# A nanobody against an S-protein homolog from Linum

The target is an S-protein homolog from Linum: MTRSKPAVSQAKLLVTVTLATILFMARPTIQRTACVRNDLSDRILIVHCRSADDNLHAHLLDVKANISWSFNDNSELVRLTFFRCRLAVEDKRLSFNAYYQGTDIGGYDIEWSVRDDGVYLVTGDGNVESSPRQEWN

The starting nanobody, numbered sequentially along its chain, is: QVKLEESGGGLVQAGGSLRLSCAASGRTFGILIMGWFRQTPGKERELVAAITNDGLSTHYADSVKGRFTISRDNAKSTVYLQMNSLKPEDTAVYYCAAIGEDLRWDYWGPGTQVTVSS

In silico complex, binder last:
């Protein structure tokens, strides 16, 4: 004698598995953007940003031009994501961290304003910080 | 340790074309950007065009946009400036130059004369 299982019990099991699978698969993917803008009064800016894995190459930026790039934080905790930028104007030099995973620098749109006295973070409300994060050397 | 040599300069009528070449030799692995400057007597050198070592990014002065094209041949470490629709105002000594790892225009060629007659 073979007994069949009630169809209602199998249907409840499938719904539960499907709901759990949907919840595990509904994880949001978040992308960040960083930007370095030439806000110098009248000089071309040389910018070279890189991370451990990415070389964004050197660029020449006219006044009010920018370089921007998109990235995600490392999903594996072997090494934190960071970008470091080297800046040059004539004989002056400046290096700074444009992004470091786990810091409170900006939201998902990180903006740096390069000015005659140094590099400034633009906050999420569009205001420029009152002092530079790094001065020219 | 890096030597730059220009060629292709000369005399041309207004509206004509010239192609400048710059060959890089020596320890070229540290070059990040190559470009062309020009200079007339009594004036500072002017950046005309630049290209990254991978060839993917270029820069042009406003005065030459649409008329000049910079390109490179990675196999030969050679950069070209195609100059079209030349004007008498383009008359200058043209210098090939390069930016190394210190982000300075450290390397310069001896220059080649371009003369555009009206």
């Amino acid at each position: 004698m073979t007994r069949s299982k009630p169809a209602v019990s199998q249907a409840k099991l499938l719904v539960t598995v499907t709901l759990a699978t949907i919840l595990f698969m509904a994880r949001p993917t978040i992308q960040r953007t960083a930007c370095v803008r030439n806000d110098l009064s009248d000089r071309i800016l040389i910018v070279h940003c890189r991370s451990a894995d990415d070389n964004l190459h050197a660029h020449l930026l006219d006044v009010k031009a920018n370089i921007s790039w998109s990235f995600n934080d490392n999903s594996e905790l072997v090494r934190l994501t960071f970008f470091r930028c080297r800046l040059a104007v004539e004989d002056k030099r400046l290096s700074f961290n444009a992004y470091y995973q786990g810091t409170d620098i900006g939201g998902y749109d990180i903006e740096w304003s390069v000015r005659d006295d140094g590099v400034y973070l633009v906050t999420g409300d569009g205001n420029v910080e009152s002092s530079p994060r790094q001065e020219w050397n | 340790q890096v030597k730059l040599e220009e060629s292709g300069g000369g005399l041309v009528q207004a509206g004509g074309s010239l192609r400048l070449s710059c060959a890089a030799s020596g320890r070229t692995f540290g070059i990040l950007i190559m470009g062309w400057f020009r200079q007339t007597p009594g004036k500072e050198r002017e950046l005309v065009a630049a290209i990254t070592n991978d060839g993917l990014s270029t820069h042009y002065a406003d005065s030459v946009k649409g008329r000049f094209t910079i390109s490179r041949d990675n196999a030969k470490s050679t950069v070209y400036l195609q100059m079209n629709s030349l004007k008498p105002e383009d008359t200058a000594v043209y210098y090939c130059a390069a930016i190394g790892e210190d982000l300075r225009w450290d390397y310069w060629g001896p220059g080649t004369q371009v003369t555009v007659s009206s």

Every structure and outcome here is a computed view of the interface, and none is a laboratory measurement.

## His59 in the binder's CDR2

The mutant bearing H59M is predicted to underperform the starting design. The binder's His59 rests against target Leu60, whereas the methionine version cannot be placed on the target with confidence. Methionine is ordinarily a good neighbour for leucine, so the loss suggests that the flat shape or polar nitrogens of the histidine ring matter here. The starting design remains the current lead.

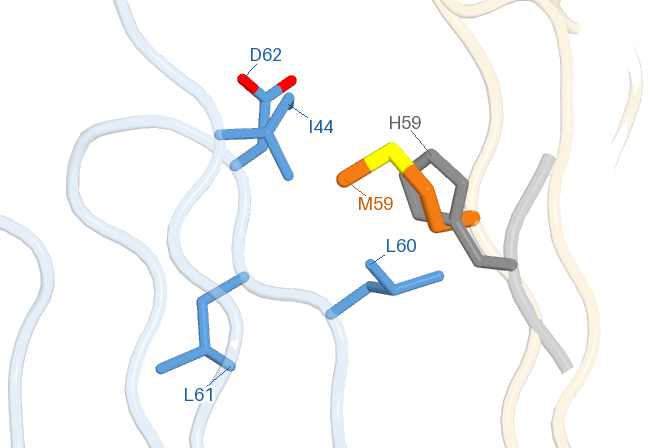
H59M is shown with the old side chain in gray, the new one in orange, and target Ile44, Leu60, Leu61 and Asp62 in blue. Each close-up shows one of several predicted models, with close polar atoms joined by dashes; the text follows the consensus of the predictions, so the two can differ.

## CDR3 and its neighbours along the target's strands

Given L103Y, predicted binding stays about level with that of the current lead. Leu103, in the binder's CDR3, lies against the target's strand residues Ile46, Arg86 and Ala88. Tyrosine keeps these partners and also reaches target His48, with both packing and a hydrogen bond. However, the backbone hydrogen bond from binder Glu101 to target Arg86 disappears. Gain and loss may cancel, and the replacement is not carried forward.

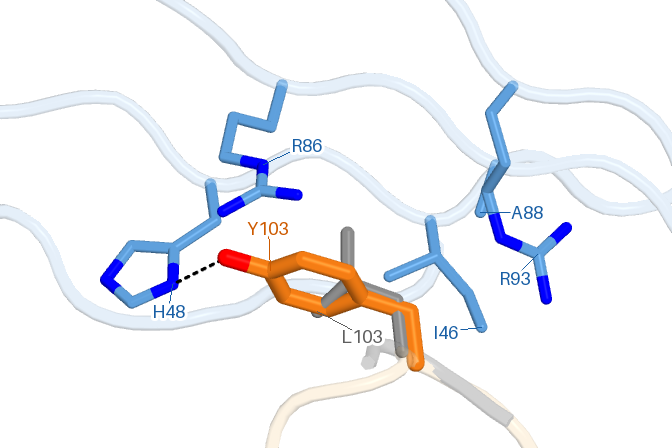
L103Y is shown with target Ile46, His48, Arg86, Ala88 and Arg93.

As a result of R104N, predicted affinity is lost. In the current lead, Arg104 of CDR3 forms a salt bridge with target Asp91 and lies against target Arg93, despite their like charges. Asparagine is shorter and neutral, so it probably reproduces neither contact, although the mutant yields no reliable bound structure in which to check.

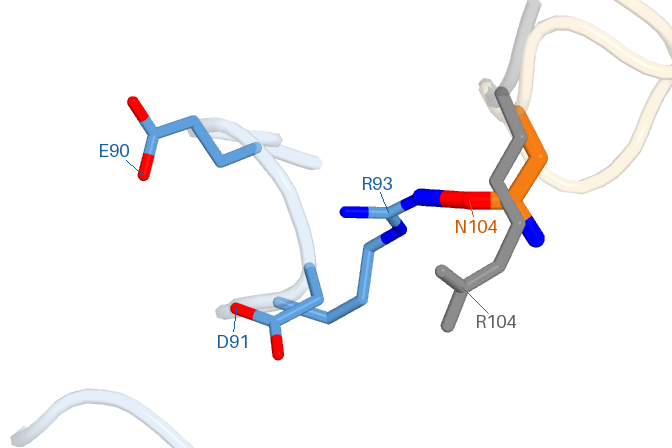
R104N is shown with target Glu90, Asp91 and Arg93.

With S57Y and I99R, the binder is predicted to hold the target far less firmly. Its Ser57, in CDR2, hydrogen-bonds to target His59, and its Ile99, in CDR3, touches target Ile46. The mutant has no well-defined placement. Tyrosine may be too bulky for a small polar site, and arginine brings charge to a hydrophobic contact, but either replacement could be responsible.

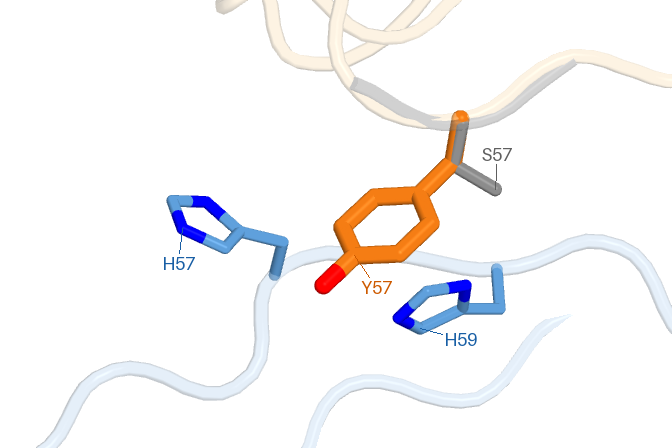
S57Y is shown with target His57 and His59, with the mutant laid onto the earlier design's pose.

If the binder takes on E101Y and D102E, its engagement with the target will likely be greatly impaired. Binder Glu101 and Asp102 make backbone hydrogen bonds to target Arg86 and Arg93, respectively, and the mutant's contacts are uncertain. Such bonds need no particular side chain, so the old contacts do not readily explain the loss. A change in the loop's preferred shape is one possibility.

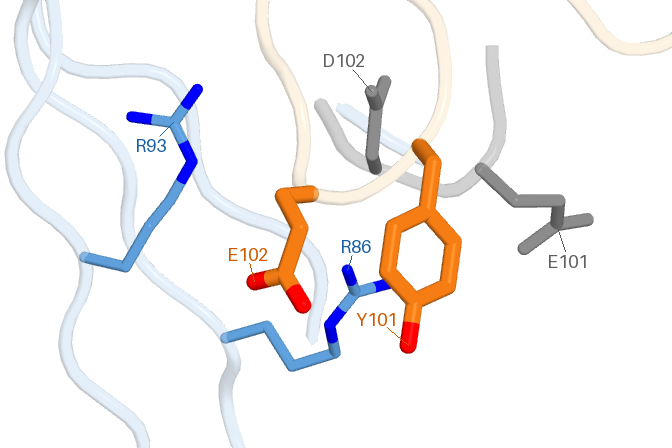
E101Y and D102E are shown with target Arg86 and Arg93.

The mutant bearing R104W is computed to fall far short of the current lead. Tryptophan could in principle stack on target Arg93 without charge repulsion, but no convincing complex emerges. Its rigid ring may fit poorly where the flexible arginine lies, and it offers no positive charge to target Asp91.

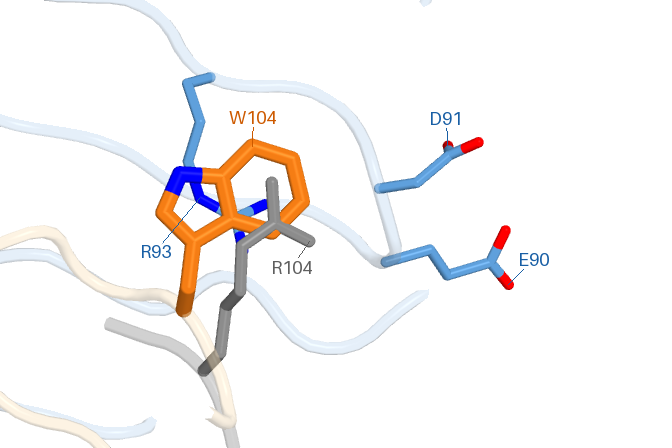
R104W is shown with target Glu90, Asp91 and Arg93.

Modelled binding drops with R104D. Reversing the charge might seem to suit target Arg93, yet the binder's position becomes uncertain. Aspartate is probably too short to lie along that residue as arginine does, and it may be repelled by target Asp91.

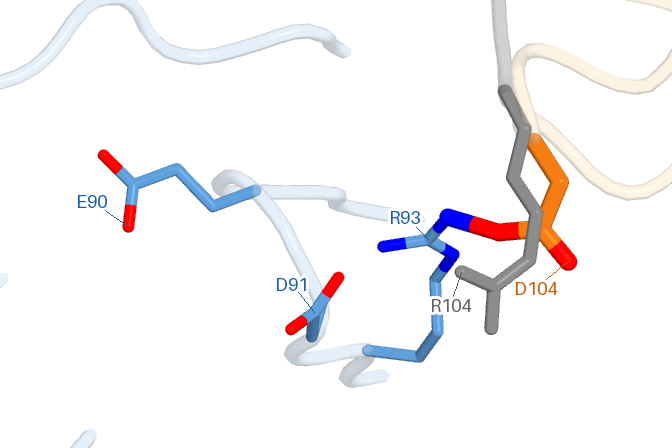
R104D is shown with target Glu90, Asp91 and Arg93.

As a result of L103H, much of the predicted affinity is lost. Leucine's contacts with target Ile46, Arg86 and Ala88 give way to an unresolved interface. Since tyrosine is tolerated, a ring as such is unlikely to be the obstacle. More plausibly, the smaller and more polar histidine ring covers this patch poorly.

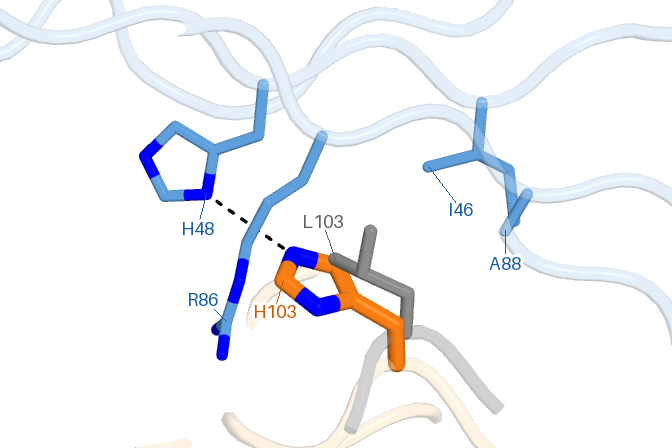
L103H is shown with target Ile46, His48, Arg86 and Ala88.

With D102Q and R104Y, the binder is expected to grip the target less firmly. Both original residues meet target Arg93, Asp102 through a backbone hydrogen bond and Arg104 through packing, and the new ones cannot be located reliably. Losing the arginine could suffice, given the single replacements at 104, though glutamine's share is unknown.

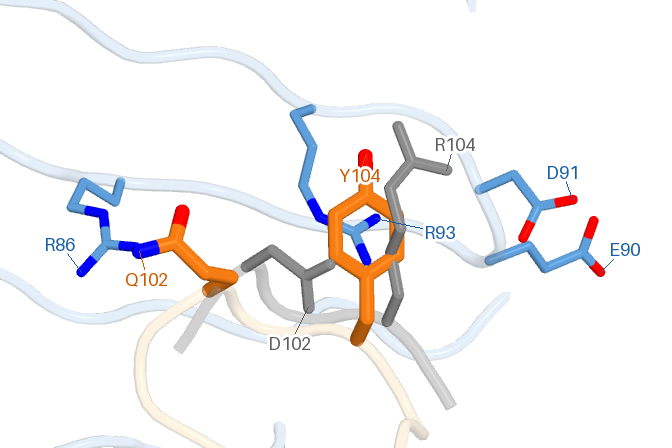
D102Q and R104Y are shown with target Arg86, Glu90, Asp91 and Arg93.

If the binder takes on L103P, its engagement is predicted to be severely weakened. No dependable bound arrangement is found. Proline lacks leucine's reach toward target Ile46 and Ala88, and it also restricts the backbone and removes an amide hydrogen. It may therefore disturb both the packing and the neighbouring hydrogen bonds of CDR3.

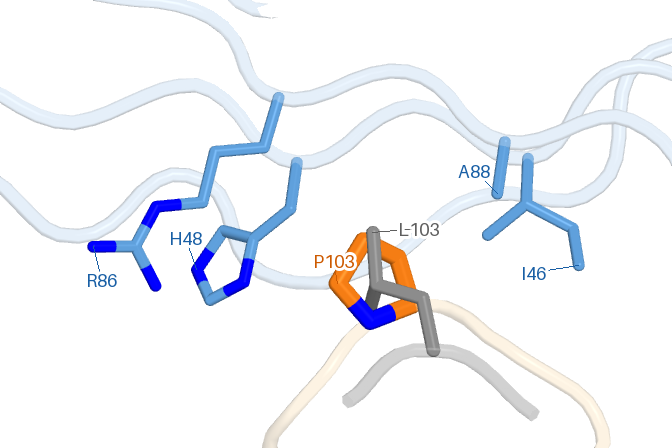
L103P is shown with target Ile46, His48, Arg86 and Ala88.

The mutant bearing I99Q and D102E is predicted to underperform the current lead by a wide margin. Glutamine puts a polar amide where binder Ile99 meets target Ile46, while glutamate lengthens the residue that bonds to target Arg93. The resulting interface is undetermined. D102E also appears in an earlier unfavourable pair, but neither mutant isolates it.

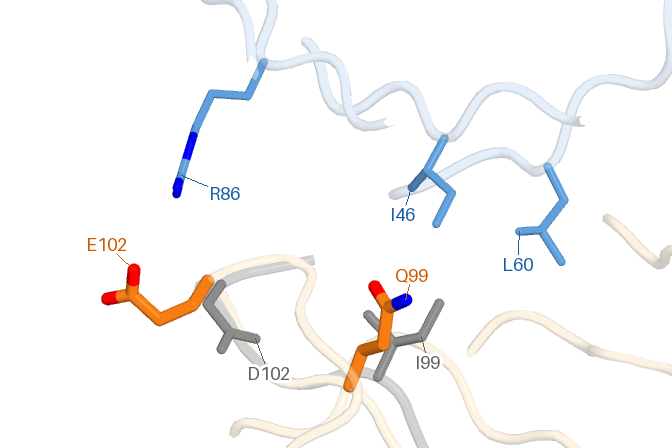
I99Q and D102E are shown with target Ile46, Leu60 and Arg86.

Given E101Q and L103S, computed binding drops steeply. Glutamine could in principle keep the backbone bond to target Arg86, whereas serine gives up most of the hydrocarbon that covers target Ile46 and Ala88. Serine is thus the likelier cause, though the replacements come together and leave no trustworthy structure to inspect.

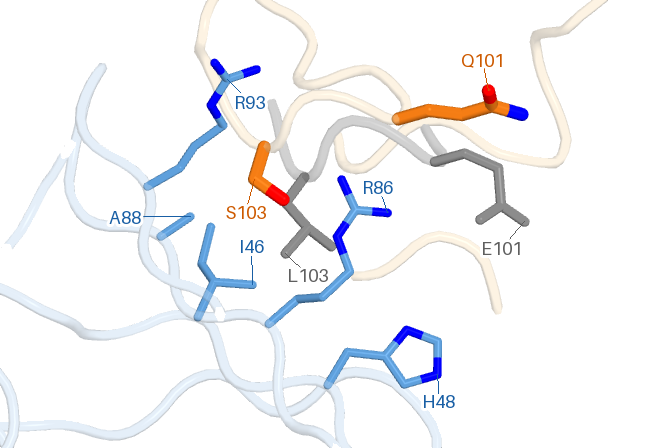
E101Q and L103S are shown with target Ile46, His48, Arg86, Ala88 and Arg93.

R104I brings a large loss of predicted affinity. Arginine's contacts with target Asp91 and Arg93 have no clear successors, as the mutant settles into no definite position. Isoleucine and tryptophan both fare worse than asparagine and aspartate, which suggests that this charged part of the target is especially ill suited to hydrophobic side chains.

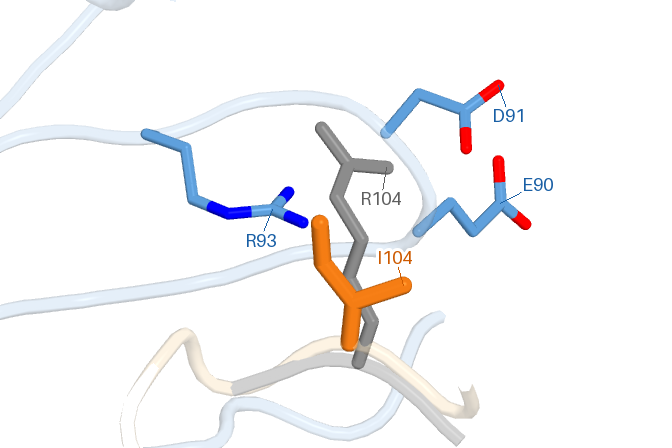
R104I is shown with target Glu90, Asp91 and Arg93.

With E101D and L103F, the binder is predicted to hold the target far more firmly, and this mutant becomes the current lead. Binder Asp101 keeps the backbone hydrogen bond to target Arg86. Phe103 retains leucine's partners and extends to target Val47, His48, Leu87 and Arg93, as might be expected of a broad nonpolar ring lying across strands.

The rest of the interface adjusts. Binder Ile33 gains target Ile46, and binder Thr52 gains target Ala58 and Leu60. Meanwhile, binder Leu32 leaves target Ala58, and binder Arg104 loses its salt bridge to target Asp91, so that bridge appears dispensable in this arrangement. The wider packing points to phenylalanine as the source of the gain, but neither replacement is tested alone.

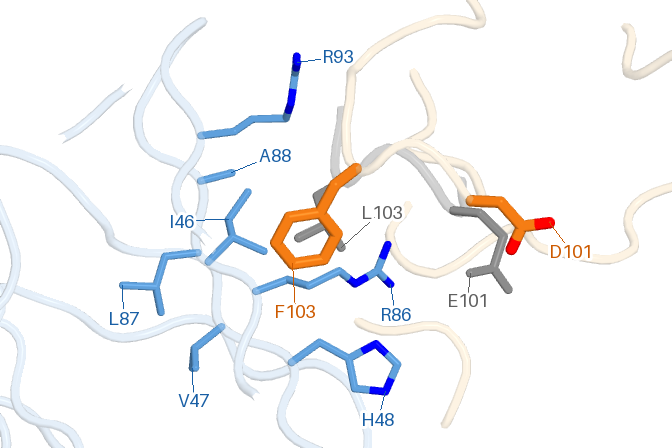
E101D and L103F are shown with target Ile46, Val47, His48, Arg86, Leu87, Ala88 and Arg93.

## The hydrophobic surface around target Ile46

If the current lead takes on I33S and I99Q, its engagement will likely be greatly impaired. Ile33, in the binder's CDR1, spans target Ile46, Ala58 and Leu60, while binder Ile99 now only grazes Ile46. With both made polar, no credible docking remains. Loss of hydrophobic cover is a reasonable inference, but it cannot be assigned to position 33 alone, particularly as I99Q also belongs to an earlier unfavourable pair.

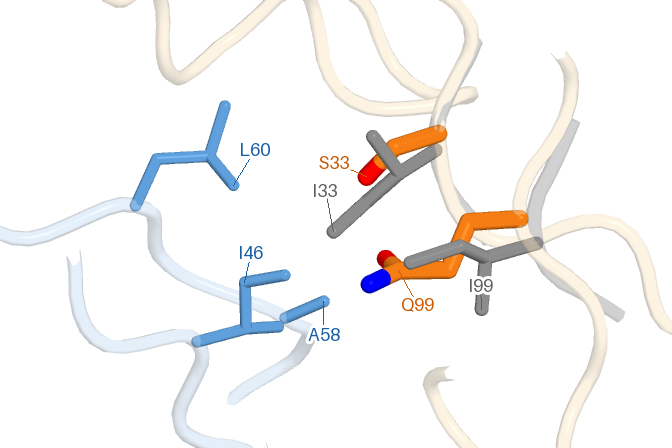
I33S and I99Q are shown with target Ile46, Ala58 and Leu60.

The mutant bearing F103Y and W105F is predicted to perform far below the current lead. Binder Phe103 lies broadly across the target's strands, whereas Trp105, also in CDR3, only brushes target Ile46. The new contacts cannot be established. The added hydroxyl may not fit where phenylalanine packs closely, or tryptophan may support the loop's shape. Tyrosine merely matches leucine in the starting design, which is compatible with either reading.

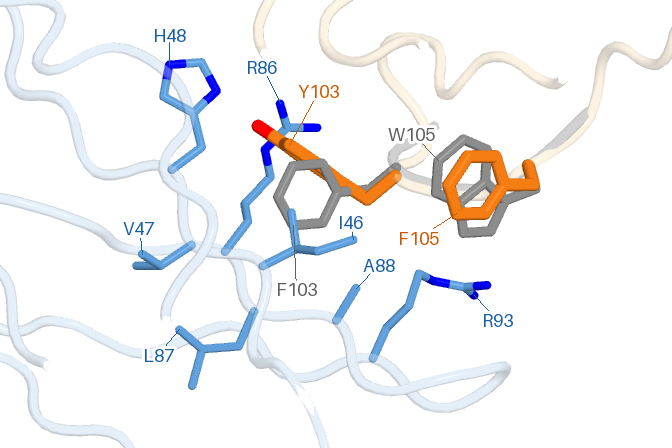
F103Y and W105F are shown with target Ile46, Val47, His48, Arg86, Leu87, Ala88 and Arg93, with the mutant laid onto the earlier design's pose.

## The rim of the interface

Given D102S, predicted binding rises, and the replacement joins E101D and L103F in the current lead. Binder Asp102 has only a glancing contact with target Arg93, and serine has an equally faint one with target Arg86. These contacts do not explain the gain. A small neutral residue may simply let CDR3 settle more comfortably.

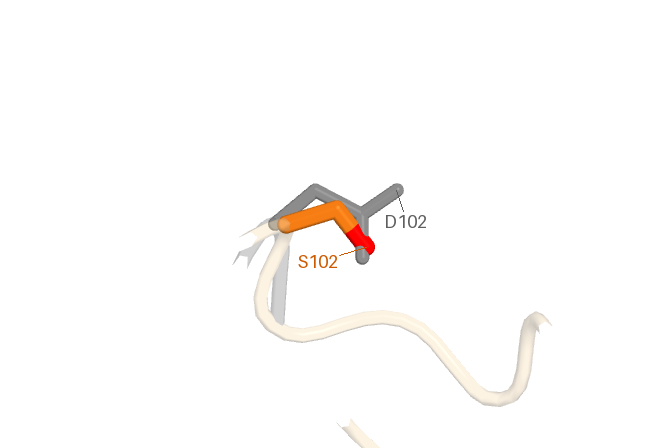
D102S is shown with no target residue close enough to be drawn.

As a result of N53W, a great deal of predicted affinity is lost. Neither asparagine nor tryptophan at this CDR2 position keeps a steady contact with the target, and the only new contact is between binder Thr52 and target His59. The loss is therefore unexplained at the interface, although the bulky ring might alter the shape of CDR2.

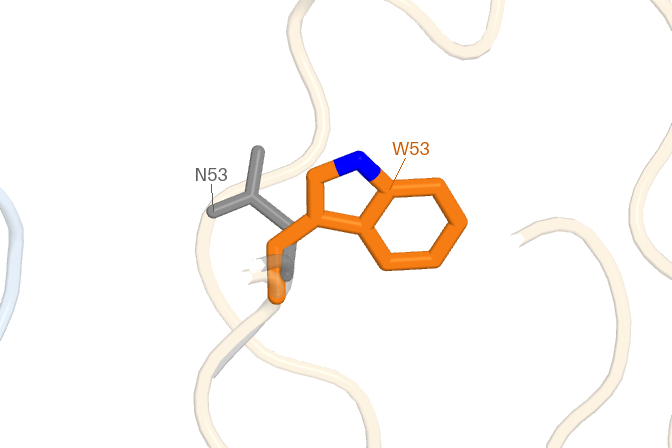
N53W is shown with no target residue close enough to be drawn.

## The interface as a whole

The best design overall carries E101D, D102S and L103F: QVKLEESGGGLVQAGGSLRLSCAASGRTFGILIMGWFRQTPGKERELVAAITNDGLSTHYADSVKGRFTISRDNAKSTVYLQMNSLKPEDTAVYYCAAIGDSFRWDYWGPGTQVTVSS

It is predicted to bind far better than the starting nanobody, and its interface is modelled with moderate confidence.

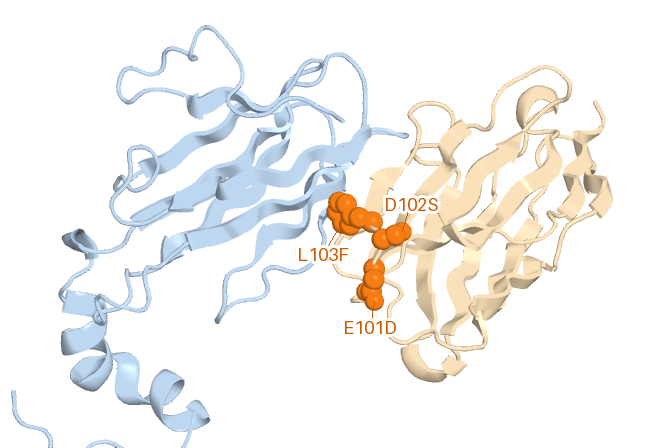
The whole final complex is shown with the target in pale blue, the binder in pale orange, and the side chains that differ from the start as orange spheres.

The predictions favour a binder that covers the target's strands with nonpolar side chains. Phenylalanine at binder position 103, accompanied by aspartate at 101, lies over target Ile46 to His48 and Arg86 to Ala88. Backbone hydrogen bonds tie these binder positions to target Arg93 and Arg86, respectively. Between them, serine is preferred to aspartate at 102. At 104, arginine is preferred to every alternative tried in the starting design, perhaps because its long, flexible side chain can lie along target Arg93.

The neighbouring patch centres on target Leu60, which meets binder Ile33, Ala50, Thr52 and His59. Binder Ser57 hydrogen-bonds to the backbone of that leucine, while binder His59 also touches target Ile44 and bonds to target Asp62. Here the predictions favour keeping the existing mix of hydrophobic packing and compact polar groups.

The predictions disfavour histidine or proline at binder position 103, hydrophobic or short polar residues at 104, methionine at 59 and tryptophan at 53. Evidence from paired replacements alone also argues for caution with polar residues at 33 and 99, tyrosine at 57 or 101, glutamate at 102, serine at 103, and F103Y combined with W105F.